Target, a bacterial DUF1904 family protein: MPFIRFHGFDEGFLKSFSPLLKQQLSVIMGVHENIVKIELVSSQPISDLPKYVEILMFPRPQEAHDVIAKWLNDQLEQRGFPKTHIFFVLLAPSLYYKEGKPLVNYTYAEWPAMKT

Starting binder, a 126-residue nanobody: QVQLVESGGGLVQAGGSLRLSCAASGNINRIGRVGWYRQTPGSQRELVATINGFGSTDAGNTNYVDSVKGRFTISGDNAKNTVYLQMSSLKPEDTAVYYCNLLEFGVKTGKLYSYWGQGTQVTVSS

Co-folded model of the target and the binder:
Amino acid sequence: MPFIRFHGFDEGFLKSFSPLLKQQLSVIMGVHENIVKIELVSSQPISDLPKYVEILMFPRPQEAHDVIAKWLNDQLEQRGFPKTHIFFVLLAPSLYYKEGKPLVNYTYAEWPAMKT
Amino acid sequence: QVQLVESGGGLVQAGGSLRLSCAASGNINRIGRVGWYRQTPGSQRELVATINGFGSTDAGNTNYVDSVKGRFTISGDNAKNTVYLQMSSLKPEDTAVYYCNLLEFGVKTGKLYSYWGQGTQVTVSS
């Protein structure tokens, strides 16, 4: 279900970046590639804003979120967008509705335990 | 390095069943997707089924091409680093070499690594 919402980017960049983003994030998140949704958000800044990315997804262990954020940051830096802010908006599956019905019994691929 | 070995192929009559296995060995971090692909001579490999990680068989964790839905089931066994394809109600059109693929995310490198097995022949006689 992830929605990846980009703020302060241009459409041309996102169209060229989207195939890689969908492929790699789907593997990291353990979801089908076709459900990774990418949006460009148009807004009027009132104050000085950094470029930023909102990631709307179901919760994962902290390690998974760390891997996602680091990967996305590194990809954006390599493509000319350093100093991008990345944050998560976490949703409960029971509050996610398709055709008026909540996702019940939704499960994720297990994330490997990190050793200390 | 990761190595994949497929097994379980063979000759079977239409309507029959086979179970393919894909055993992974080497340094596996399990942040990845395993897929079964099939190929006939003169064609590109086509996706059959995927499972994310070696994990759950729930619908959110697996995916199937339409032509095999309801007939094939992909599943995993994390303890054995093995992924299975249970094939039922086999048709002559299912005749192909079946390949296992692992896409694994390298945490330190930030890159996907793709590994393929040698393939196993499945032949469905009419």

The site took in helical target residues between Gln23 and Glu33 and between Glu63 and Asp74, plus loop residues Gly30 to His32 and Glu110 to Pro112. Numbering is sequential along each chain, not an antibody scheme. All structures and outcomes here were computed, not measured, and real binding may differ.

At the start, the binder's CDR1 laid Ile31 against target Trp111 and Pro112, while its Arg33 hydrogen-bonded to Ser26 and the Val31 backbone. In CDR2, Asn52 met target Gly30 and Val31, and Asp58 met Thr107. Framework residues Thr62 and Asn63 touched target His32. In CDR3, Phe105 rested on target Ile28, Val67 and Trp71, and Leu112 on Gln23, Gln24 and Val27.

The first trial was p.Glu104Asp + p.Gly110Leu + p.Leu112Met, predicted to be strongly favorable. Binder position 110 traded a backbone hydrogen bond to target Trp71 for leucine packing against Lys70. Met112 kept target Gln24 and Val27 but left Gln23, and position 104 had no steady contact either way. The binder also shifted, bringing its Ile31 onto target Ile28, Arg33 onto Val27 and Leu103 onto Gln23. This broader packing may explain the gain, though no single edit could be credited. The variant became the current lead.

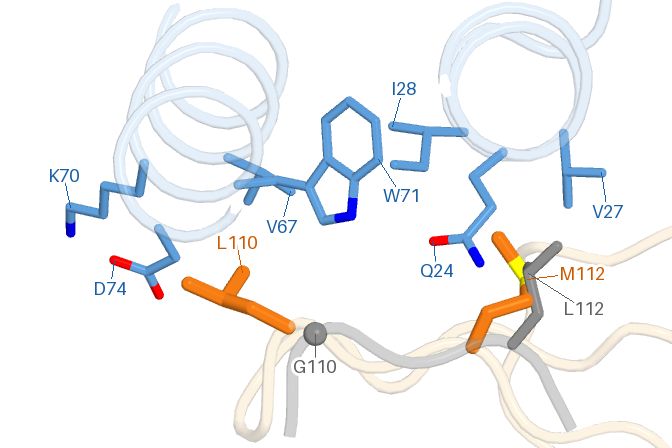
Binder edits p.Leu112Met and p.Gly110Leu near target Gln24, Val27, Lys70 and Trp71, with old side chains gray, new ones orange and target residues blue. Each close-up shows one of several predicted models, with close polar atoms joined by dashes; the text counts only contacts that most of the models share.

My guess from the prediction was that p.Leu110Gln weakened binding. Glutamine still lay against target Lys70 and added a hydrogen bond to the Trp71 backbone, but binder Arg30 lost target Pro112. The new bond may not have repaid the cost of taking an amide out of water, so Leu110 stayed.

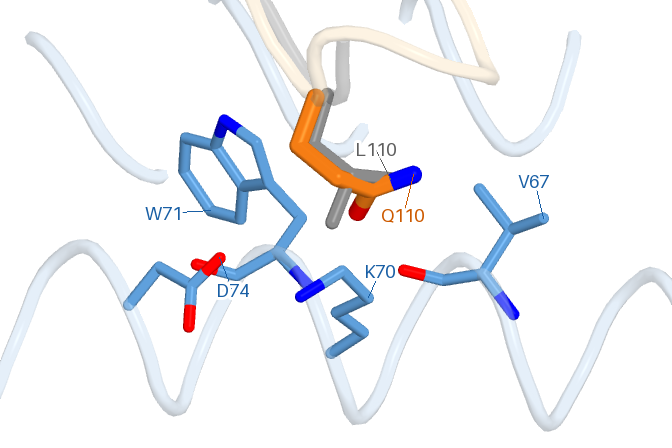
Binder edit p.Leu110Gln with target Val67, Lys70, Trp71 and Asp74.

With p.Ile28Leu + p.Arg33Gln, the complex was expected to be much less stable. Binder position 28 made no steady contact as either residue. Arg33, however, had hydrogen-bonded to target Ser26 and the Val31 backbone and formed a salt bridge with Glu33. The shorter, neutral glutamine kept only the packing on Val27. The binder moved, and its Leu103 left target Gln23. Losing arginine's polar network was the likelier cause.

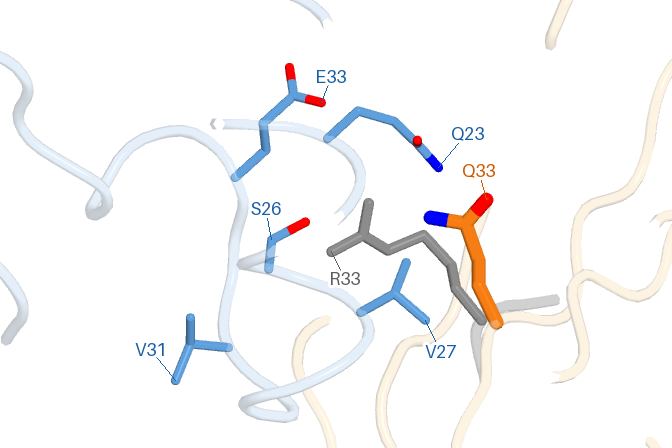
Binder edit p.Arg33Gln with target Gln23, Ser26, Val27, Val31 and Glu33.

The p.Gly32Met variant was predicted to be a far weaker binder than the current lead. Binder Gly32 had only grazed target Val27, and with methionine there the binder could not be placed reliably. A long side chain may have crowded the target helix or disturbed CDR1.

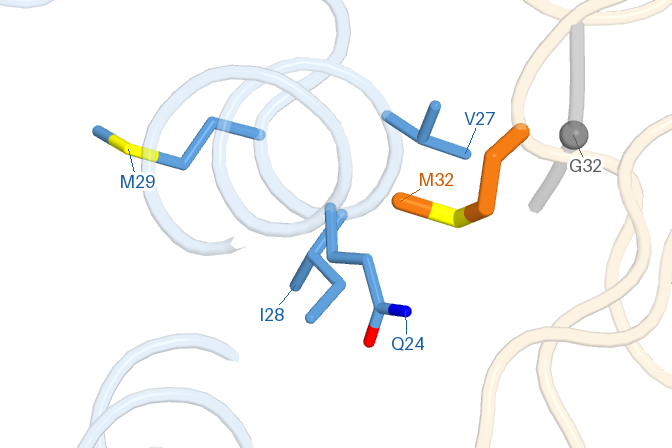
Binder edit p.Gly32Met, laid onto the earlier design's pose, with target Gln24, Val27, Ile28 and Met29.

Applying p.Arg30Lys + p.Val107Lys + p.Met112Leu yielded a much looser binder in the model. Binder Val107 had hardly reached target Val67, whereas Lys107 formed a salt bridge with Glu63 and packed against Trp111 and Met114. Meanwhile, binder Lys30 nearly let go of target Pro112, and Leu103 lost Gln23. Leu112 touched the same residues as methionine had. The blame could not be assigned, but an attractive new salt bridge did not ensure a better design.

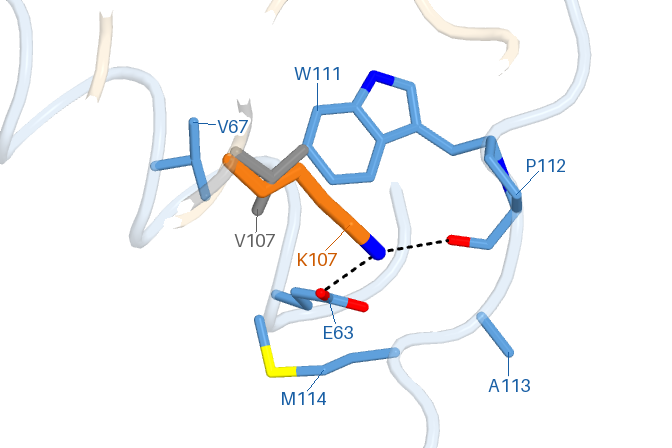
Binder edit p.Val107Lys with target Glu63, Val67, Trp111 and Met114.

Next came p.Ile31Leu, computed to be unfavorable. In the current lead, binder Ile31 spanned target Val27 and Ile28 on the helix and Trp111 and Pro112 on the loop. Leucine lost Val27 while keeping the rest. The two side chains are isomers, so isoleucine's branch close to the backbone probably suited the shape of this patch.

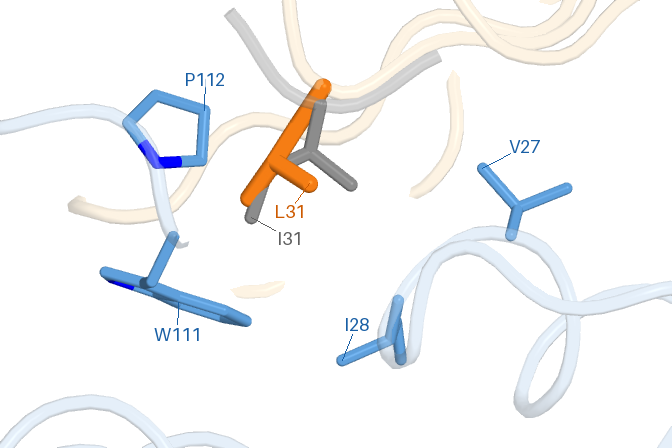
Binder edit p.Ile31Leu with target Val27, Ile28, Trp111 and Pro112.

Going by the model, p.Asn29Ser + p.Arg30Tyr weakened binding. Binder position 29 had no lasting contact before or after. At position 30, arginine had packed against target Pro112, which tyrosine only brushed. Aromatic rings often stack well on proline, but this one apparently did not, and an effect of serine on the loop could not be excluded.

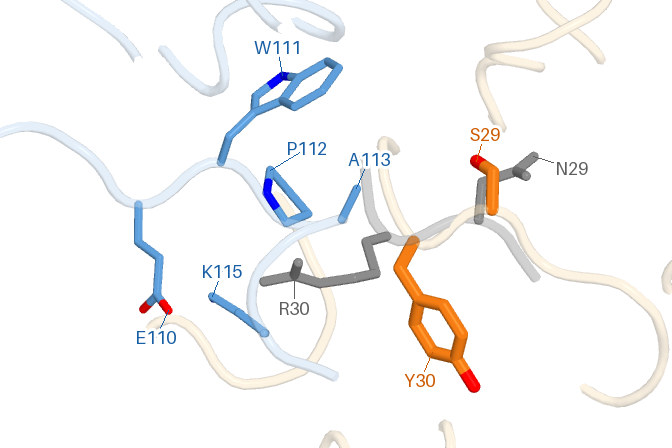
Binder edits p.Arg30Tyr and p.Asn29Ser with target Glu110, Trp111 and Pro112.

Once the binder acquired p.Ile28Trp + p.Arg33Tyr + p.Met112Thr, the predicted complex was far less stable. No dependable binding arrangement emerged. Tyrosine could not have reproduced Arg33's salt bridge to target Glu33, threonine offered less reach toward Gln24 and Val27, and tryptophan added bulk at a binder position with no steady contact. Any of these could have contributed.

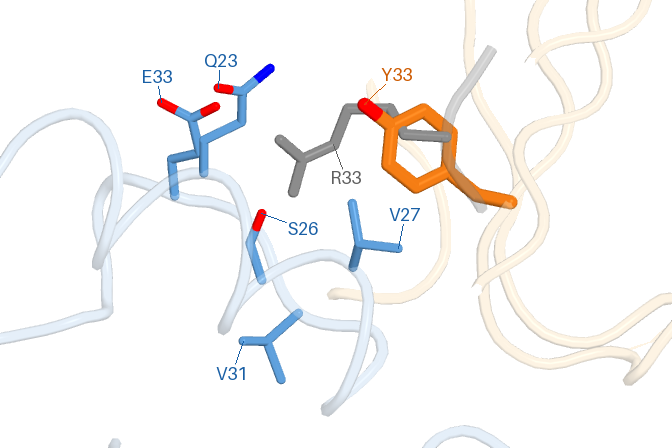
Binder edit p.Arg33Tyr with target Ser26, Val27, Val31 and Glu33.

The p.Phe105Tyr variant came out as a much weaker predicted binder than the current lead. Binder Phe105 had sat among target Ile28, Val67 and Trp71, and adding just a hydroxyl left the model unsure where the binder belonged. That hydrophobic cluster probably had neither room nor a hydrogen-bonding partner for it.

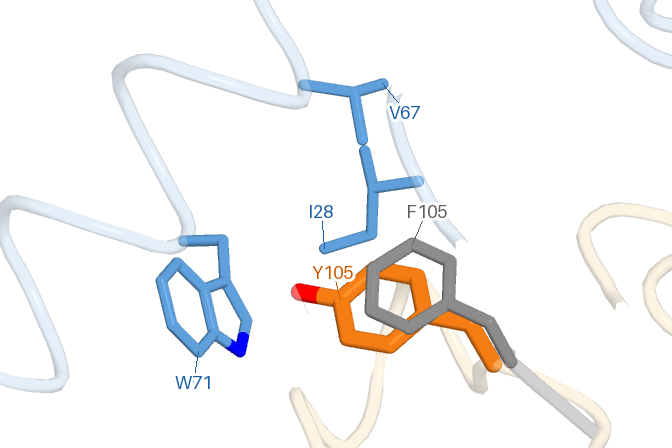
Binder edit p.Phe105Tyr with target Ile28, Val67 and Trp71.

Introducing p.Arg30Pro yielded a tighter predicted binder. Both residues packed against target Pro112, so the contacts alone did not explain the gain. Proline restricts the backbone and may have held CDR1 in a suitable shape while still offering a nonpolar surface. It was carried into the current lead.

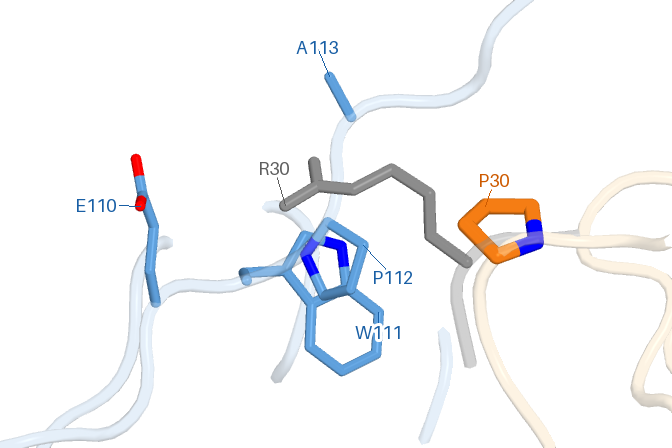
Binder edit p.Arg30Pro with target Glu110, Trp111, Pro112 and Ala113.

For p.Arg33Ala + p.Asn52Thr + p.Lys108Leu, the prediction was strongly unfavorable. The binder's position became uncertain. Alanine removed the side chain that engaged target Ser26, Val27, Val31 and Glu33, and threonine replaced the asparagine that hydrogen-bonded to the backbone of Gly30 and Val31. Binder Lys108 had made no steady contact, so I suspected the other two edits.

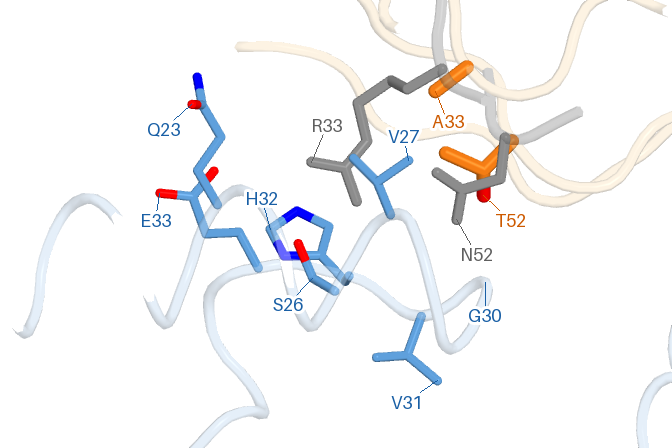
Binder edits p.Arg33Ala and p.Asn52Thr, laid onto the earlier design's pose, with target Ser26, Gly30, Val31 and Glu33.

My reading of the prediction was that p.Asn52Leu + p.Phe105Ile greatly weakened binding. It gave no trustworthy complex. Leucine's side chain could not hydrogen-bond to the target backbone at Gly30 and Val31, and isoleucine lacked the flat ring that had met Ile28, Val67 and Trp71. Their separate costs remained unknown.

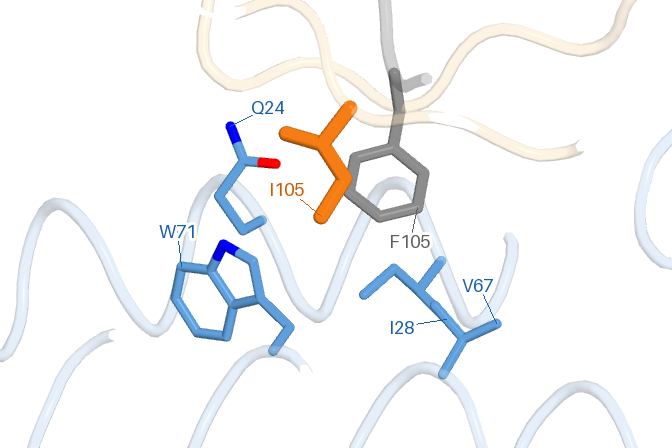
Binder edit p.Phe105Ile with target Gln24, Ile28, Val67 and Trp71.

With p.Met112Thr alone, the complex was expected to be much less stable. Binder Met112 had covered target Gln24 and Val27, and threonine left no well-defined binding mode. Leucine had reached both residues in earlier designs, which suggested that threonine was too short or too polar.

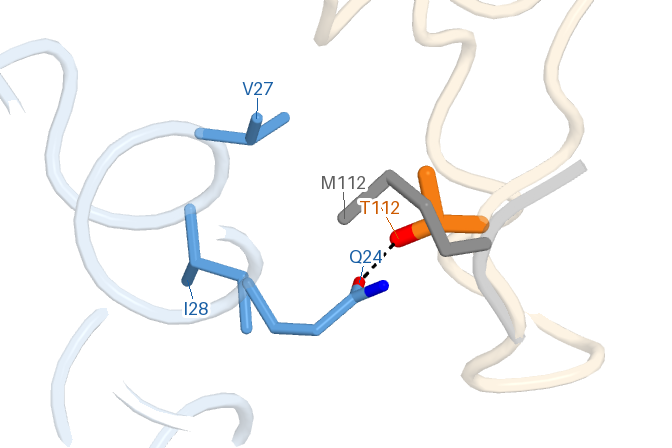
Binder edit p.Met112Thr with target Gln24, Val27 and Ile28.

The p.Phe105Trp variant was modelled as a far weaker binder than the current lead. The fit against target Ile28, Val67 and Trp71 gave way to an unreliable placement. Together with the tyrosine result, this implied that an aromatic ring was not enough, and that the space matched phenylalanine's size and lack of polar groups.

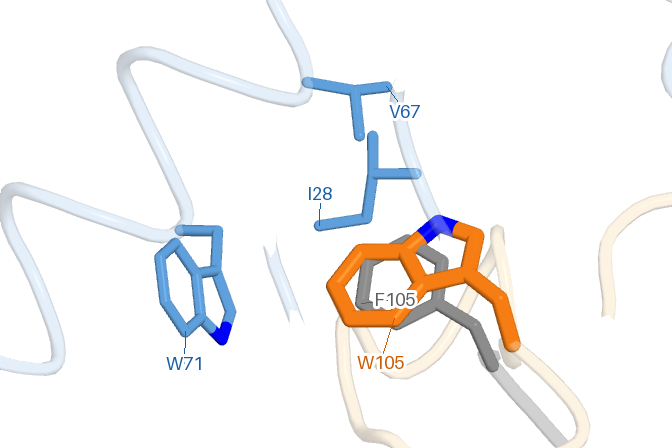
Binder edit p.Phe105Trp with target Ile28, Val67 and Trp71.

Combining p.Ile31Leu + p.Arg33Glu + p.Met112Leu yielded a far looser binder by prediction. The model could not settle on a complex. Glutamate put a negative charge where arginine had paired with target Glu33, making repulsion plausible. Leu31 had already fared worse alone, and the share due to binder Leu112 was unclear.

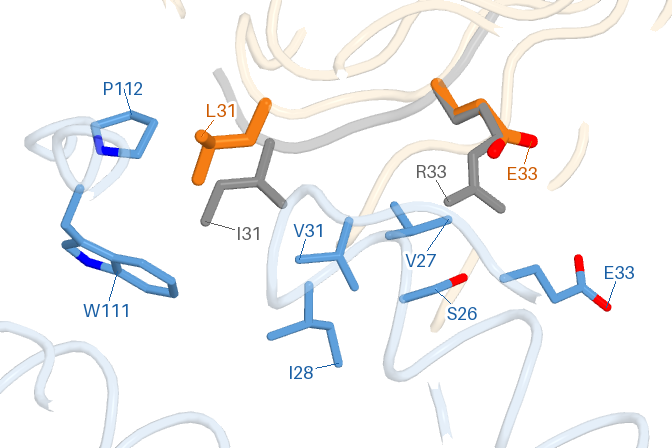
Binder edits p.Ile31Leu and p.Arg33Glu, laid onto the earlier design's pose, with target Ser26, Val27, Glu33 and Trp111.

Then came p.Gly32Asn + p.Ser56Arg, predicted to be favorable. Binder Asn32 only skimmed target Val27, as glycine had, so this position could accept a side chain despite the methionine result. In CDR2, Ser56 had made no steady contact, while Arg56 packed against target Pro112. That added contact was the more visible explanation, though neither edit was tested alone. Both were kept.

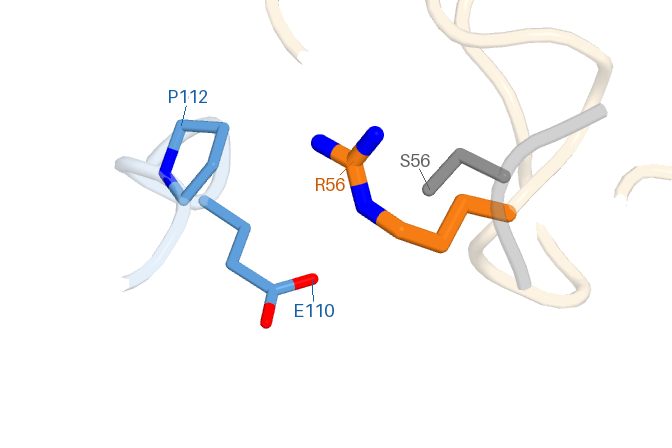
Binder edit p.Ser56Arg with target Glu110 and Pro112.

That variant was the best overall, with a confidently modelled interface and far better predicted binding than the start. It carried p.Arg30Pro + p.Gly32Asn + p.Ser56Arg + p.Glu104Asp + p.Gly110Leu + p.Leu112Met.

Final binder: QVQLVESGGGLVQAGGSLRLSCAASGNINPINRVGWYRQTPGSQRELVATINGFGRTDAGNTNYVDSVKGRFTISGDNAKNTVYLQMSSLKPEDTAVYYCNLLDFGVKTLKMYSYWGQGTQVTVSS

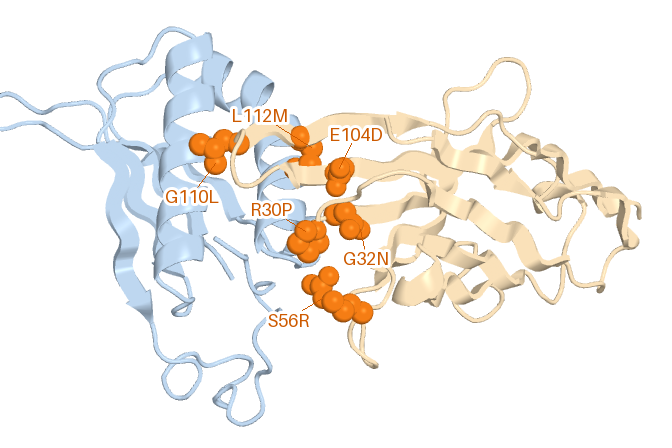
The whole final complex, with the target pale blue, the binder pale orange and side chains that differ from the start as orange spheres.

For this target, the predictions favored closely fitted nonpolar packing. They wanted phenylalanine at binder position 105 against target Ile28, Val67 and Trp71, and isoleucine at 31 bridging Val27 and Ile28 to Trp111 and Pro112. Around these, they favored a long nonpolar residue such as methionine at 112 over target Gln24 and Val27, and leucine at 110 against Lys70. Binder Leu103 added packing on target Gln23 and Val27, while Pro30 and Arg56 both met Pro112.

The main polar anchor was binder Arg33, hydrogen-bonded to target Ser26 and the Val31 backbone, although its salt bridge to Glu33 was not seen in the final model. Binder Asn52 remained against target Gly30. Every variant replacing either residue fared much worse, always alongside other edits.

The predictions argued against larger or more polar rings at binder position 105, threonine at 112, methionine at 32, leucine at 31 and glutamine at 110. They also gave no reason to trade established packing for a new hydrogen bond or salt bridge.